# A nanobody against a BD-FAE-like protein: how CDR2 meets the target

The target is a BD-FAE-like domain-containing protein from Lactobacillus; the sequence below may be one domain of it. The binder is a nanobody, a single antibody domain of 120 residues. Both chains are numbered sequentially from their first residue, so binder numbers do not follow an antibody scheme.

Target sequence: MLTAKVSGVVDFYGSVSVMREDSNPTTINHLQADSPEGMEMGHVDLRENSDLRRKLSVECNISKDTDIPPVLIIHGTKDRTVNTIGSTDLYLKLKECGKEASYILIKGADHDGGEFTSPAVLKELDAFIKHVLA

Starting binder sequence: EVQLVESGGGLVQPGGSLRLSCAASGFTFRDYNMAWFRQAPGKEREFVAESFSEIIEKYGASVVGRFTMSRDDSKNTVYLQMNSLRAEDTAVYYCAARRKGGGARAPFYWGQGTLVTVSS

Computed backbone of the complex, before any changes:
Amino acid sequence: MLTAKVSGVVDFYGSVSVMREDSNPTTINHLQADSPEGMEMGHVDLRENSDLRRKLSVECNISKDTDIPPVLIIHGTKDRTVNTIGSTDLYLKLKECGKEASYILIKGADHDGGEFTSPAVLKELDAFIKHVLA
Amino acid sequence: EVQLVESGGGLVQPGGSLRLSCAASGFTFRDYNMAWFRQAPGKEREFVAESFSEIIEKYGASVVGRFTMSRDDSKNTVYLQMNSLRAEDTAVYYCAARRKGGGARAPFYWGQGTLVTVSS
């Protein structure tokens, strides 16, 4: 029987942070008001609203006291849509705060490719699921 | 007999680069995850990187963004490219191997280690 409590998180190439978008351009602007992230925050230019920019960026909202289950982050090294650096920053923050986290990089992968459901990735996902449900 | 033989260790200045190699034999290479660990004097062995295939890798927080692991299944060899080296990277680096699909409980086979010293 499933409970309401989350036992683990799997993050596939998530747009988890916009803190480094200024110096890491992508094929999609993530800061302007009509970007997906700007529209999500109410049609706001995130370059002009640092509070909302931080609220949108997951790593900015984690502390040692935050109750976070184990996290598996998976991202491609050549993702031109969602910067890999955002996932790197999230991983580093999780480890800094003493949280259980794993970070898998897929060499050469862009955004949302077939590599993310390859047998090798599925084996690692299965191992993670077994670990968090044990 | 499983053998893992590391090479390429040495003395390097801070900010420098070094490339380690590990030649593997005694098992079907493509069935194993290959990994690097390191042990600094007086410290416990620390995870550095793991390669699940020629394209899938995992990195420890202390090295992510600076170290790149690769494997060549045709040569039964793994590599560790270490860039932007710091004094804290000084350690004996160990090549390791464990069977794919065994998860965190699969035991590692270990190499003998190669020393990397980062010093002015």

The edits below all fall in the binder's second loop, CDR2, between positions 52 and 59. This stretch of the starting design reads Phe52, Ser53, Glu54, Ile55, Ile56, Glu57, Lys58, Tyr59: a mix of greasy, acidic and basic side chains. The starting design has no settled placement on the target, so its contacts cannot be listed with any trust. Each mutant is compared with the template, the best design so far. Structures and outcomes alike are computed, not measured, and experiments could show different effects on binding.

## Position 58, late in CDR2

The first mutant carries Lys58Tyr, which replaces a long, positively charged side chain with an aromatic one. The edit is expected to hurt binding, and the template stays as it is. Neither the lysine nor the tyrosine has a reliably placed set of target contacts, so the structures do not explain the result. Loss of the positive charge is one possible reason.

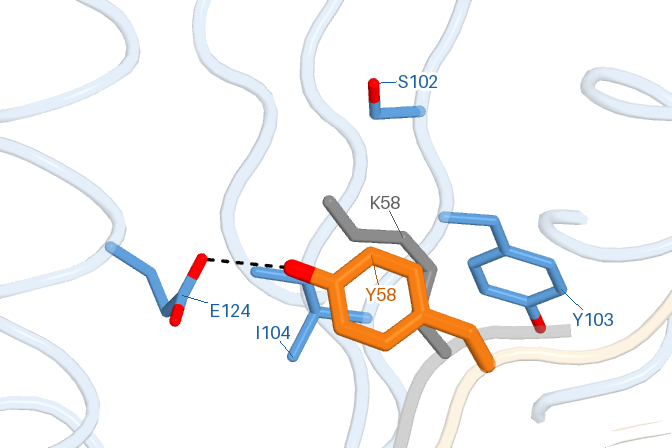
Close-up of Lys58Tyr, with the old side chain in gray, the new one in orange, and target residues Ser102, Tyr103, Ile104 and Glu124 in blue. The close-ups each come from a single predicted structure, whose polar contacts are dashed; the discussion ignores those that don't recur across predictions.

At the same position, Lys58Ile puts in a branched, purely hydrophobic side chain. Predicted affinity falls again, and the template is kept. This mutant's placement is also unsettled, so no contact can be blamed. Tyrosine and isoleucine differ in size and shape, but both lack lysine's charge, which fits the idea that a positive charge is useful here.

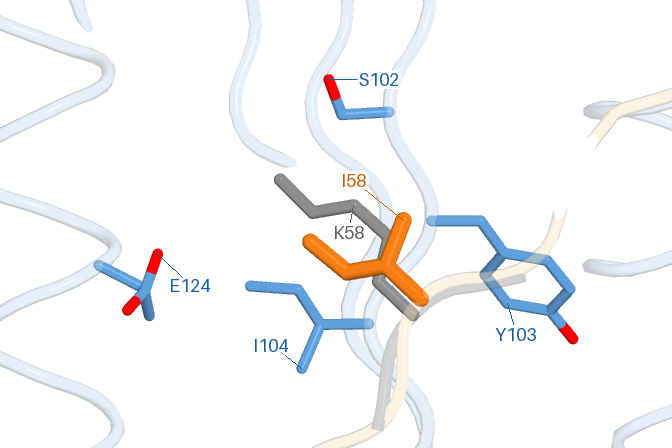
Close-up of Lys58Ile, with target residues Ser102, Tyr103, Ile104 and Glu124.

## The middle and end of CDR2

Ile55Tyr exchanges an aliphatic side chain for a larger aromatic one with a hydroxyl group. The mutant comes out level with the template in the prediction, so the template does not change. Tyr55 does have a modelled contact: its backbone hydrogen-bonds with the backbone of the target's Lys107. Such a bond does not depend directly on the side chain, which may be why the swap matters little.

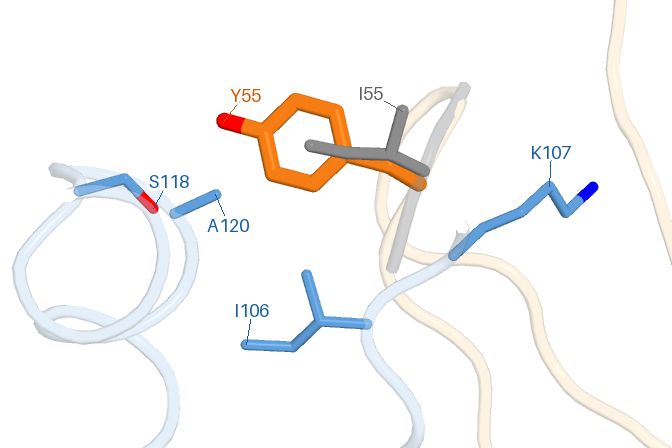
Close-up of Ile55Tyr, with target residues Ile106, Lys107, Ser118 and Ala120.

Tyr59Asn replaces a large aromatic residue with a small polar one. It is predicted to diminish binding, and the template carries on without it. No trustworthy contacts are available before or after the edit. The loss of a large, partly hydrophobic side chain may contribute, but the structures cannot confirm it.

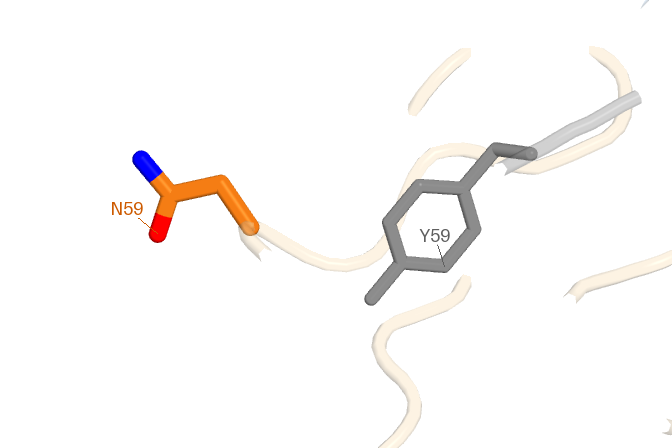
Close-up of Tyr59Asn, with the old binder laid onto the new pose and no target residue close enough to be drawn.

Ile56Leu keeps the side chain hydrophobic and the same size, moving only the branch point. The mutant comes out ahead in the prediction and becomes the new template. Leu56 now has a confident place, packed against the target's Ile104 and Ile106, which lie in a strand, and Ala120 and Val121, which lie in a helix. Leucine's shape probably suits this greasy pocket better than isoleucine's, although the old contacts are too uncertain for a direct comparison.

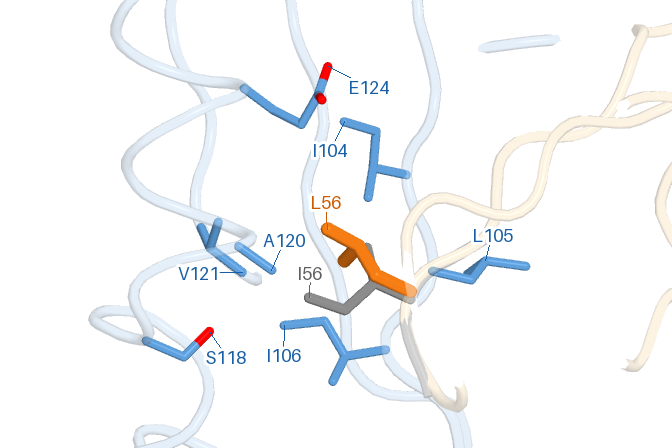
Close-up of Ile56Leu, with target residues Ile104, Leu105, Ile106, Ser118, Ala120, Val121 and Glu124.

## Around the target's Lys107

The next mutant combines Glu54Gln and Glu57Lys, removing two negative charges and adding a positive one. The predicted effect is strongly negative, and the template is retained. In the template, Glu54 makes only marginal contact with the target's Lys107. Glu57 does more, forming a salt bridge with Lys107 and a backbone-to-backbone hydrogen bond with Leu105. The mutant has no settled placement. A lysine facing Lys107 would plausibly be repelled, but the two edits came together, so the loss cannot be assigned to either.

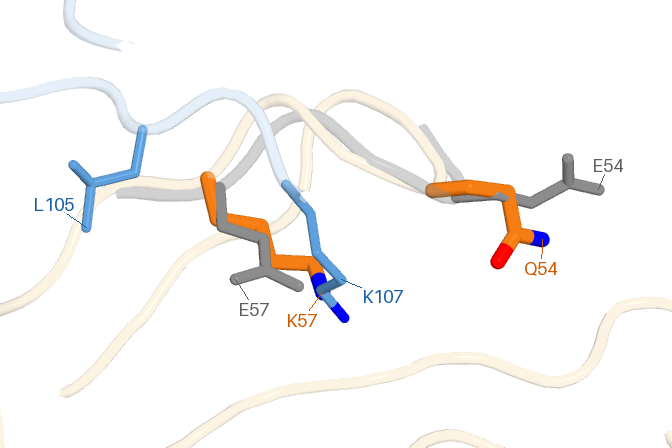
Close-up of Glu57Lys and Glu54Gln, with the mutant laid onto the earlier design's pose and target residues Leu105 and Lys107 drawn.

Glu54Pro removes the acid at position 54 and puts in a rigid, uncharged residue. Predicted affinity holds steady, and the template remains in place. Glu54 has only a slight contact with Lys107, and Pro54 has much the same. The acid's charge therefore seems to add little at this position.

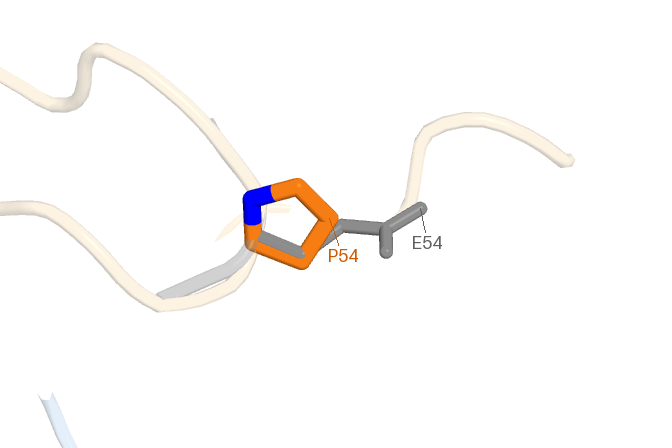
Close-up of Glu54Pro, with no target residue close enough to be drawn.

Ile55Leu is a conservative change between two aliphatic side chains. It is expected to make no real difference, and the template is unchanged. Ile55 packs against the target's Ile106 and Lys107 and shares a backbone-to-backbone hydrogen bond with Lys107. Leu55 keeps that bond but loses the listed packing. The side chain's packing here probably contributes only modestly.

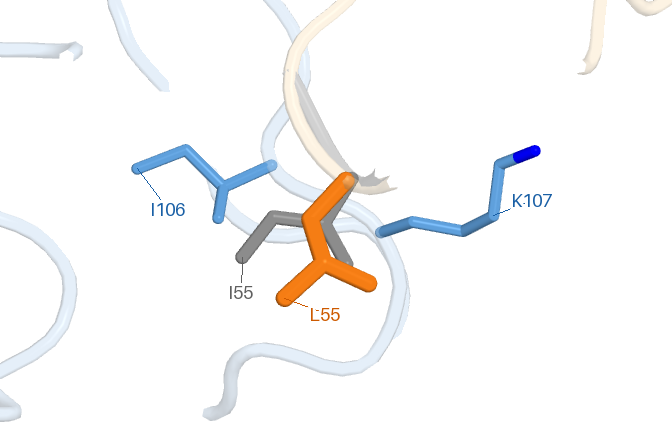
Close-up of Ile55Leu, with target residues Ile106 and Lys107.

## Along the target strand, positions 53 to 57

One mutant pairs Ser53Asp with Leu56Ile, adding an acid and returning position 56 to its original isoleucine. The pair comes out behind in the prediction, and the template keeps Ser53 and Leu56. Ser53 has no steady contact with the target, whereas Leu56 packs on Ile104, Ile106, Ala120 and Val121. With both edits in place, the placement is no longer confident. The earlier single edit at position 56 already favored leucine over isoleucine, so that reversal is enough to account for a loss. What Ser53Asp adds remains unknown.

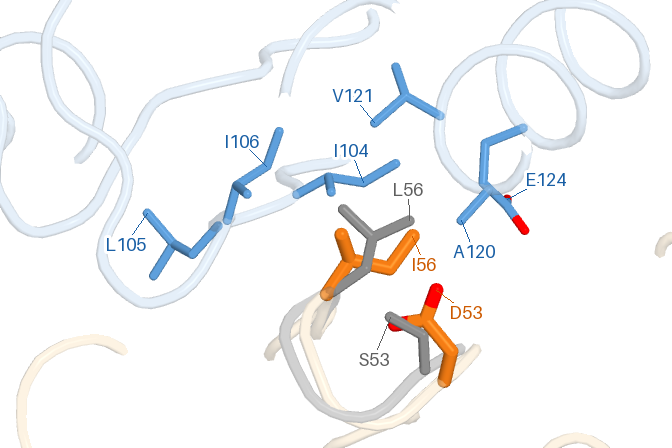
Close-up of Leu56Ile and Ser53Asp, with target residues Ile104, Leu105, Ile106, Ala120, Val121 and Glu124.

Ile55Arg swaps a hydrophobic side chain for a long, positively charged one. The predicted effect is close to nil, so the template goes forward unedited. Arg55 gives up the packing on Ile106 and Lys107 but keeps the backbone-to-backbone bond with Lys107. Its side chain also hydrogen-bonds to the backbone of Lys107 and forms a salt bridge with the target's Glu115. The new polar contacts may roughly offset the lost hydrophobic ones.

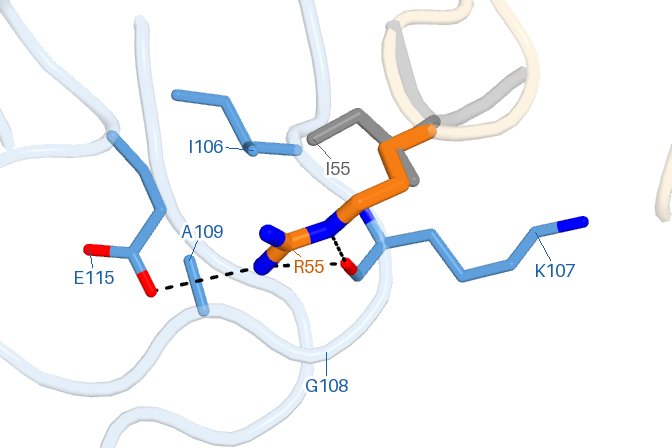
Close-up of Ile55Arg, with target residues Ile106, Lys107, Gly108, Ala109 and Glu115.

Glu57Leu replaces the acid that faces Lys107 with a hydrophobic residue. Predicted affinity barely moves, and the template still has Glu57. The salt bridge with Lys107 disappears, as does a hydrogen bond from the backbone of the binder's Met69 to Lys107. The backbone pairing between position 57 and Leu105 survives. The salt bridge therefore seems to be worth little overall, perhaps because charged groups at a surface already interact well with water.

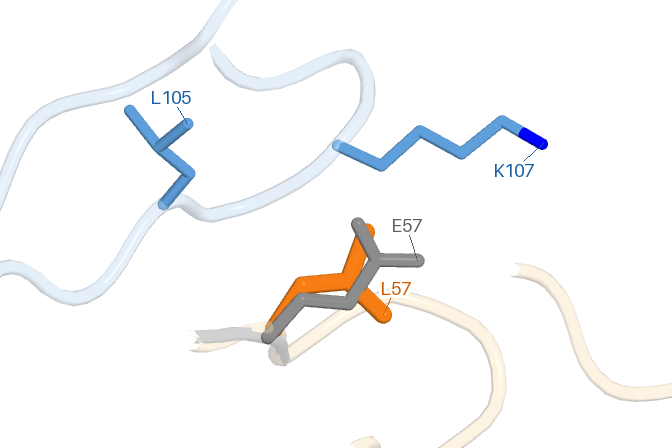
Close-up of Glu57Leu, with target residues Leu105 and Lys107.

Glu57Val also removes the acid, this time for a smaller, branched hydrophobic residue. It is predicted to boost binding by a large margin, and Val57 enters the template. The salt bridge is lost here too, and the backbone bond with Leu105 is again kept. The gains appear at neighboring positions: Phe52 and Lys58 now pack on the target's Ile104, and Tyr59 forms a backbone-to-backbone hydrogen bond with Tyr103. Valine's smaller size may let the surrounding loop settle more closely than leucine does, though this is only an inference.

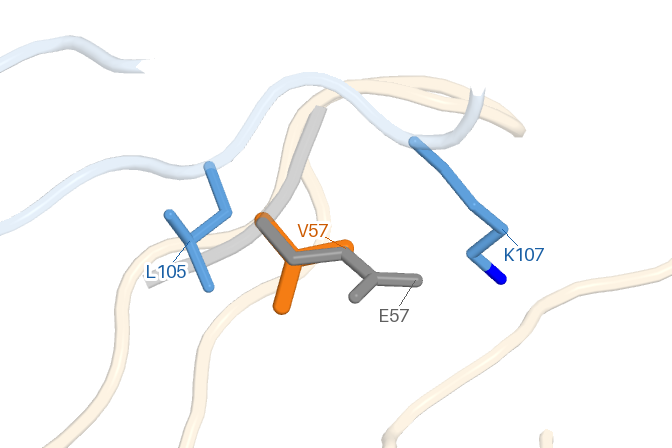
Close-up of Glu57Val, with target residues Leu105 and Lys107.

## Both ends and the center of CDR2

Tyr59Met trades the aromatic ring for a flexible hydrophobic side chain. The mutant and the template are predicted to bind about equally well, and Tyr59 stays. Tyr59 packs on the target's Leu105, and its backbone bonds to Tyr91 and to the backbone of Tyr103. Met59 keeps both backbone bonds but loses the packing on Leu105, while Ile55 no longer packs on Lys107. The retained backbone bonds may explain why so little changes.

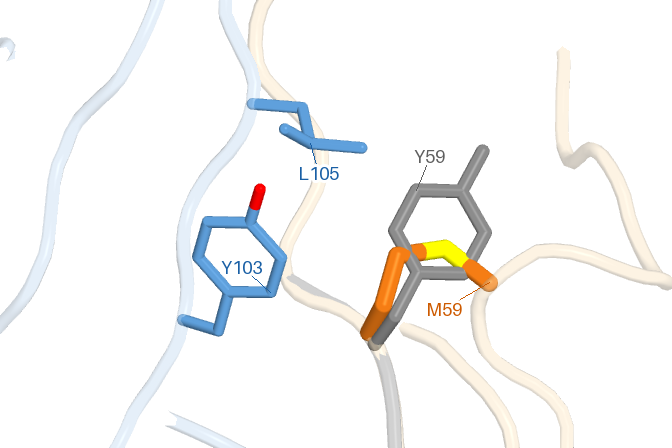
Close-up of Tyr59Met, with target residues Tyr103 and Leu105.

Another mutant joins Ile55Asp to Lys58Arg, placing an acid in mid-loop and exchanging one positively charged residue for another. The pair has almost no net effect in the prediction, and neither edit is adopted. Asp55 loses the packing on Ile106 and Lys107 but keeps its backbone bond with Lys107. Arg58 packs on Ile104, just as Lys58 does. The result may reflect two small effects or two that cancel; this mutant cannot tell them apart.

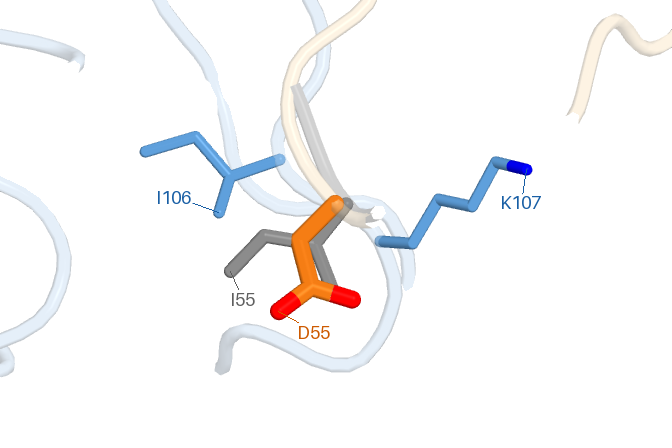
Close-up of Ile55Asp from the mutant that also carries Lys58Arg, with target residues Ile106 and Lys107.

Phe52Met and Lys58Arg are tried together, the first replacing an aromatic ring with a flexible hydrophobic chain. Predicted affinity rises, and both edits join the template. Met52 packs on the target's Ile104 and Glu124, exactly as Phe52 does. Arg58 keeps the packing on Ile104 and adds a hydrogen bond to Ser102 and a salt bridge with Glu124. The opposite charges of Arg58 and Glu124 offer a plausible reason for the gain, but the share owed to Met52 is not isolated.

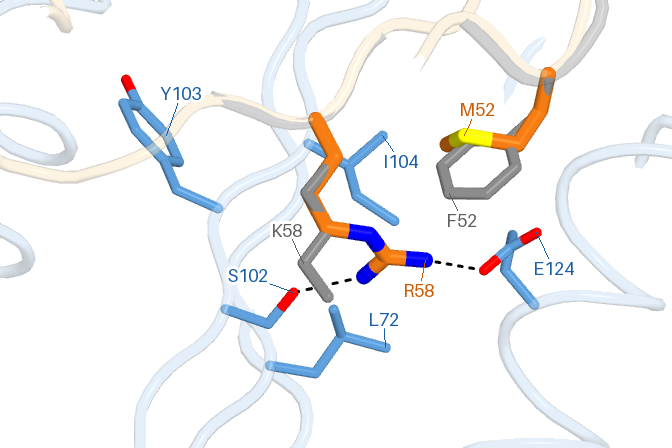
Close-up of Lys58Arg and Phe52Met, with target residues Leu72, Ser102, Tyr103, Ile104 and Glu124.

Ile55Phe and Leu56Tyr together place two aromatic residues at the center of the loop. The pair is expected to hurt binding badly, and the template keeps Ile55 and Leu56. Phe55 retains the backbone bond with Lys107 but not the packing of Ile55. Tyr56 still packs on Ile106, Ala120 and Val121, and its side chain hydrogen-bonds to Ser118 and to the backbone of Glu115. However, it loses Ile104. Elsewhere, Arg58 loses its bond to Ser102, and Tyr59 its backbone pairing with Tyr103. Two bulkier side chains may disturb the fit around them, but neither can be singled out.

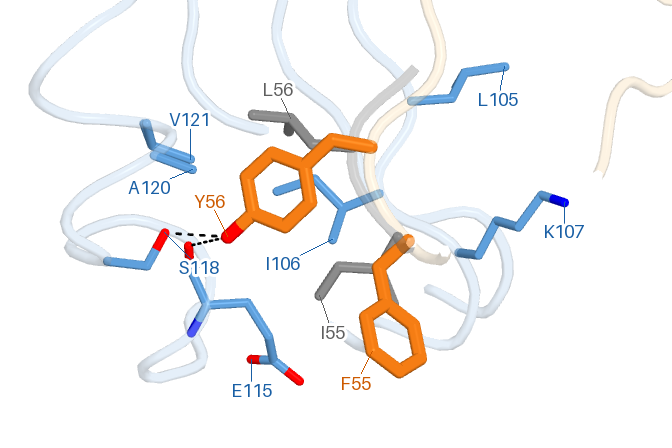
Close-up of Leu56Tyr and Ile55Phe, with target residues Leu105, Ile106, Lys107, Glu115, Ser118, Ala120 and Val121.

## The best design as a whole

The best design is the template with Met52, Leu56, Val57 and Arg58. It is predicted to bind far better than the starting design, and its modelled placement is confident.

Final binder sequence: EVQLVESGGGLVQPGGSLRLSCAASGFTFRDYNMAWFRQAPGKEREFVAESMSEILVRYGASVVGRFTMSRDDSKNTVYLQMNSLRAEDTAVYYCAARRKGGGARAPFYWGQGTLVTVSS

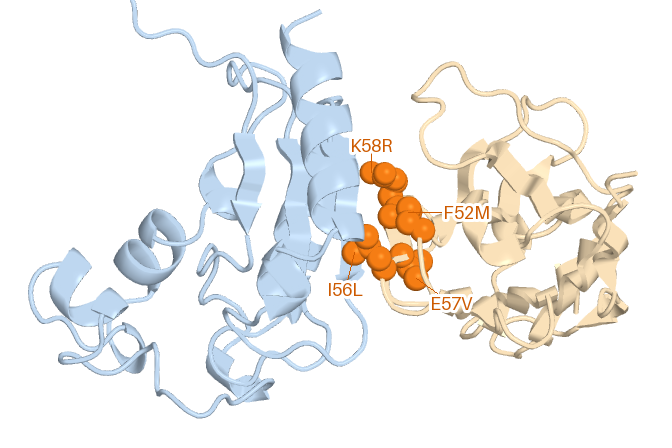
The whole final complex, with the target in pale blue, the binder in pale orange, and the side chains that differ from the start as orange spheres.

## What this target wants from a binder

The predictions favor a CDR2 that runs along the target strand from Ser102 to Ile106 and on to Lys107, held by backbone bonds at binder positions 55, 57 and 59. Beside it, the backbones of Ala61 and Met69 bond to Tyr91 and Lys107, and Val64 packs on Thr88, Tyr91, Leu92 and Tyr103. These three framework positions were never varied, so their importance is untested.

Position 56 needs a compact hydrophobic side chain, and leucine is favored over isoleucine. Tyrosine there is a risk, though it was tried only alongside Ile55Phe. At position 57, valine is strongly favored, while leucine does no better than glutamate. Lysine is best avoided there, with the caution that it was tested only together with Glu54Gln.

Position 58 appears to want a positive charge: tyrosine and isoleucine both fare worse than lysine in the starting design. Arginine can reach Glu124 and Ser102, but its benefit appears only alongside Met52, and it brings no gain when paired with Asp55. Position 52 suits a hydrophobic residue that covers Ile104, and the choice between phenylalanine and methionine is unresolved.

Position 55 is forgiving: tyrosine, leucine and arginine all match isoleucine, so it is a reasonable place to adjust other properties. At position 59, tyrosine and methionine are predicted to be equivalent, while asparagine is disfavored. Position 54 has little influence when changed to proline, and position 53 remains an open question.

The broader lesson is that a visible contact is not always a valuable one. Here the predictions favor giving up a salt bridge with Lys107 when the replacement, valine, lets the rest of the loop lie well against the strand.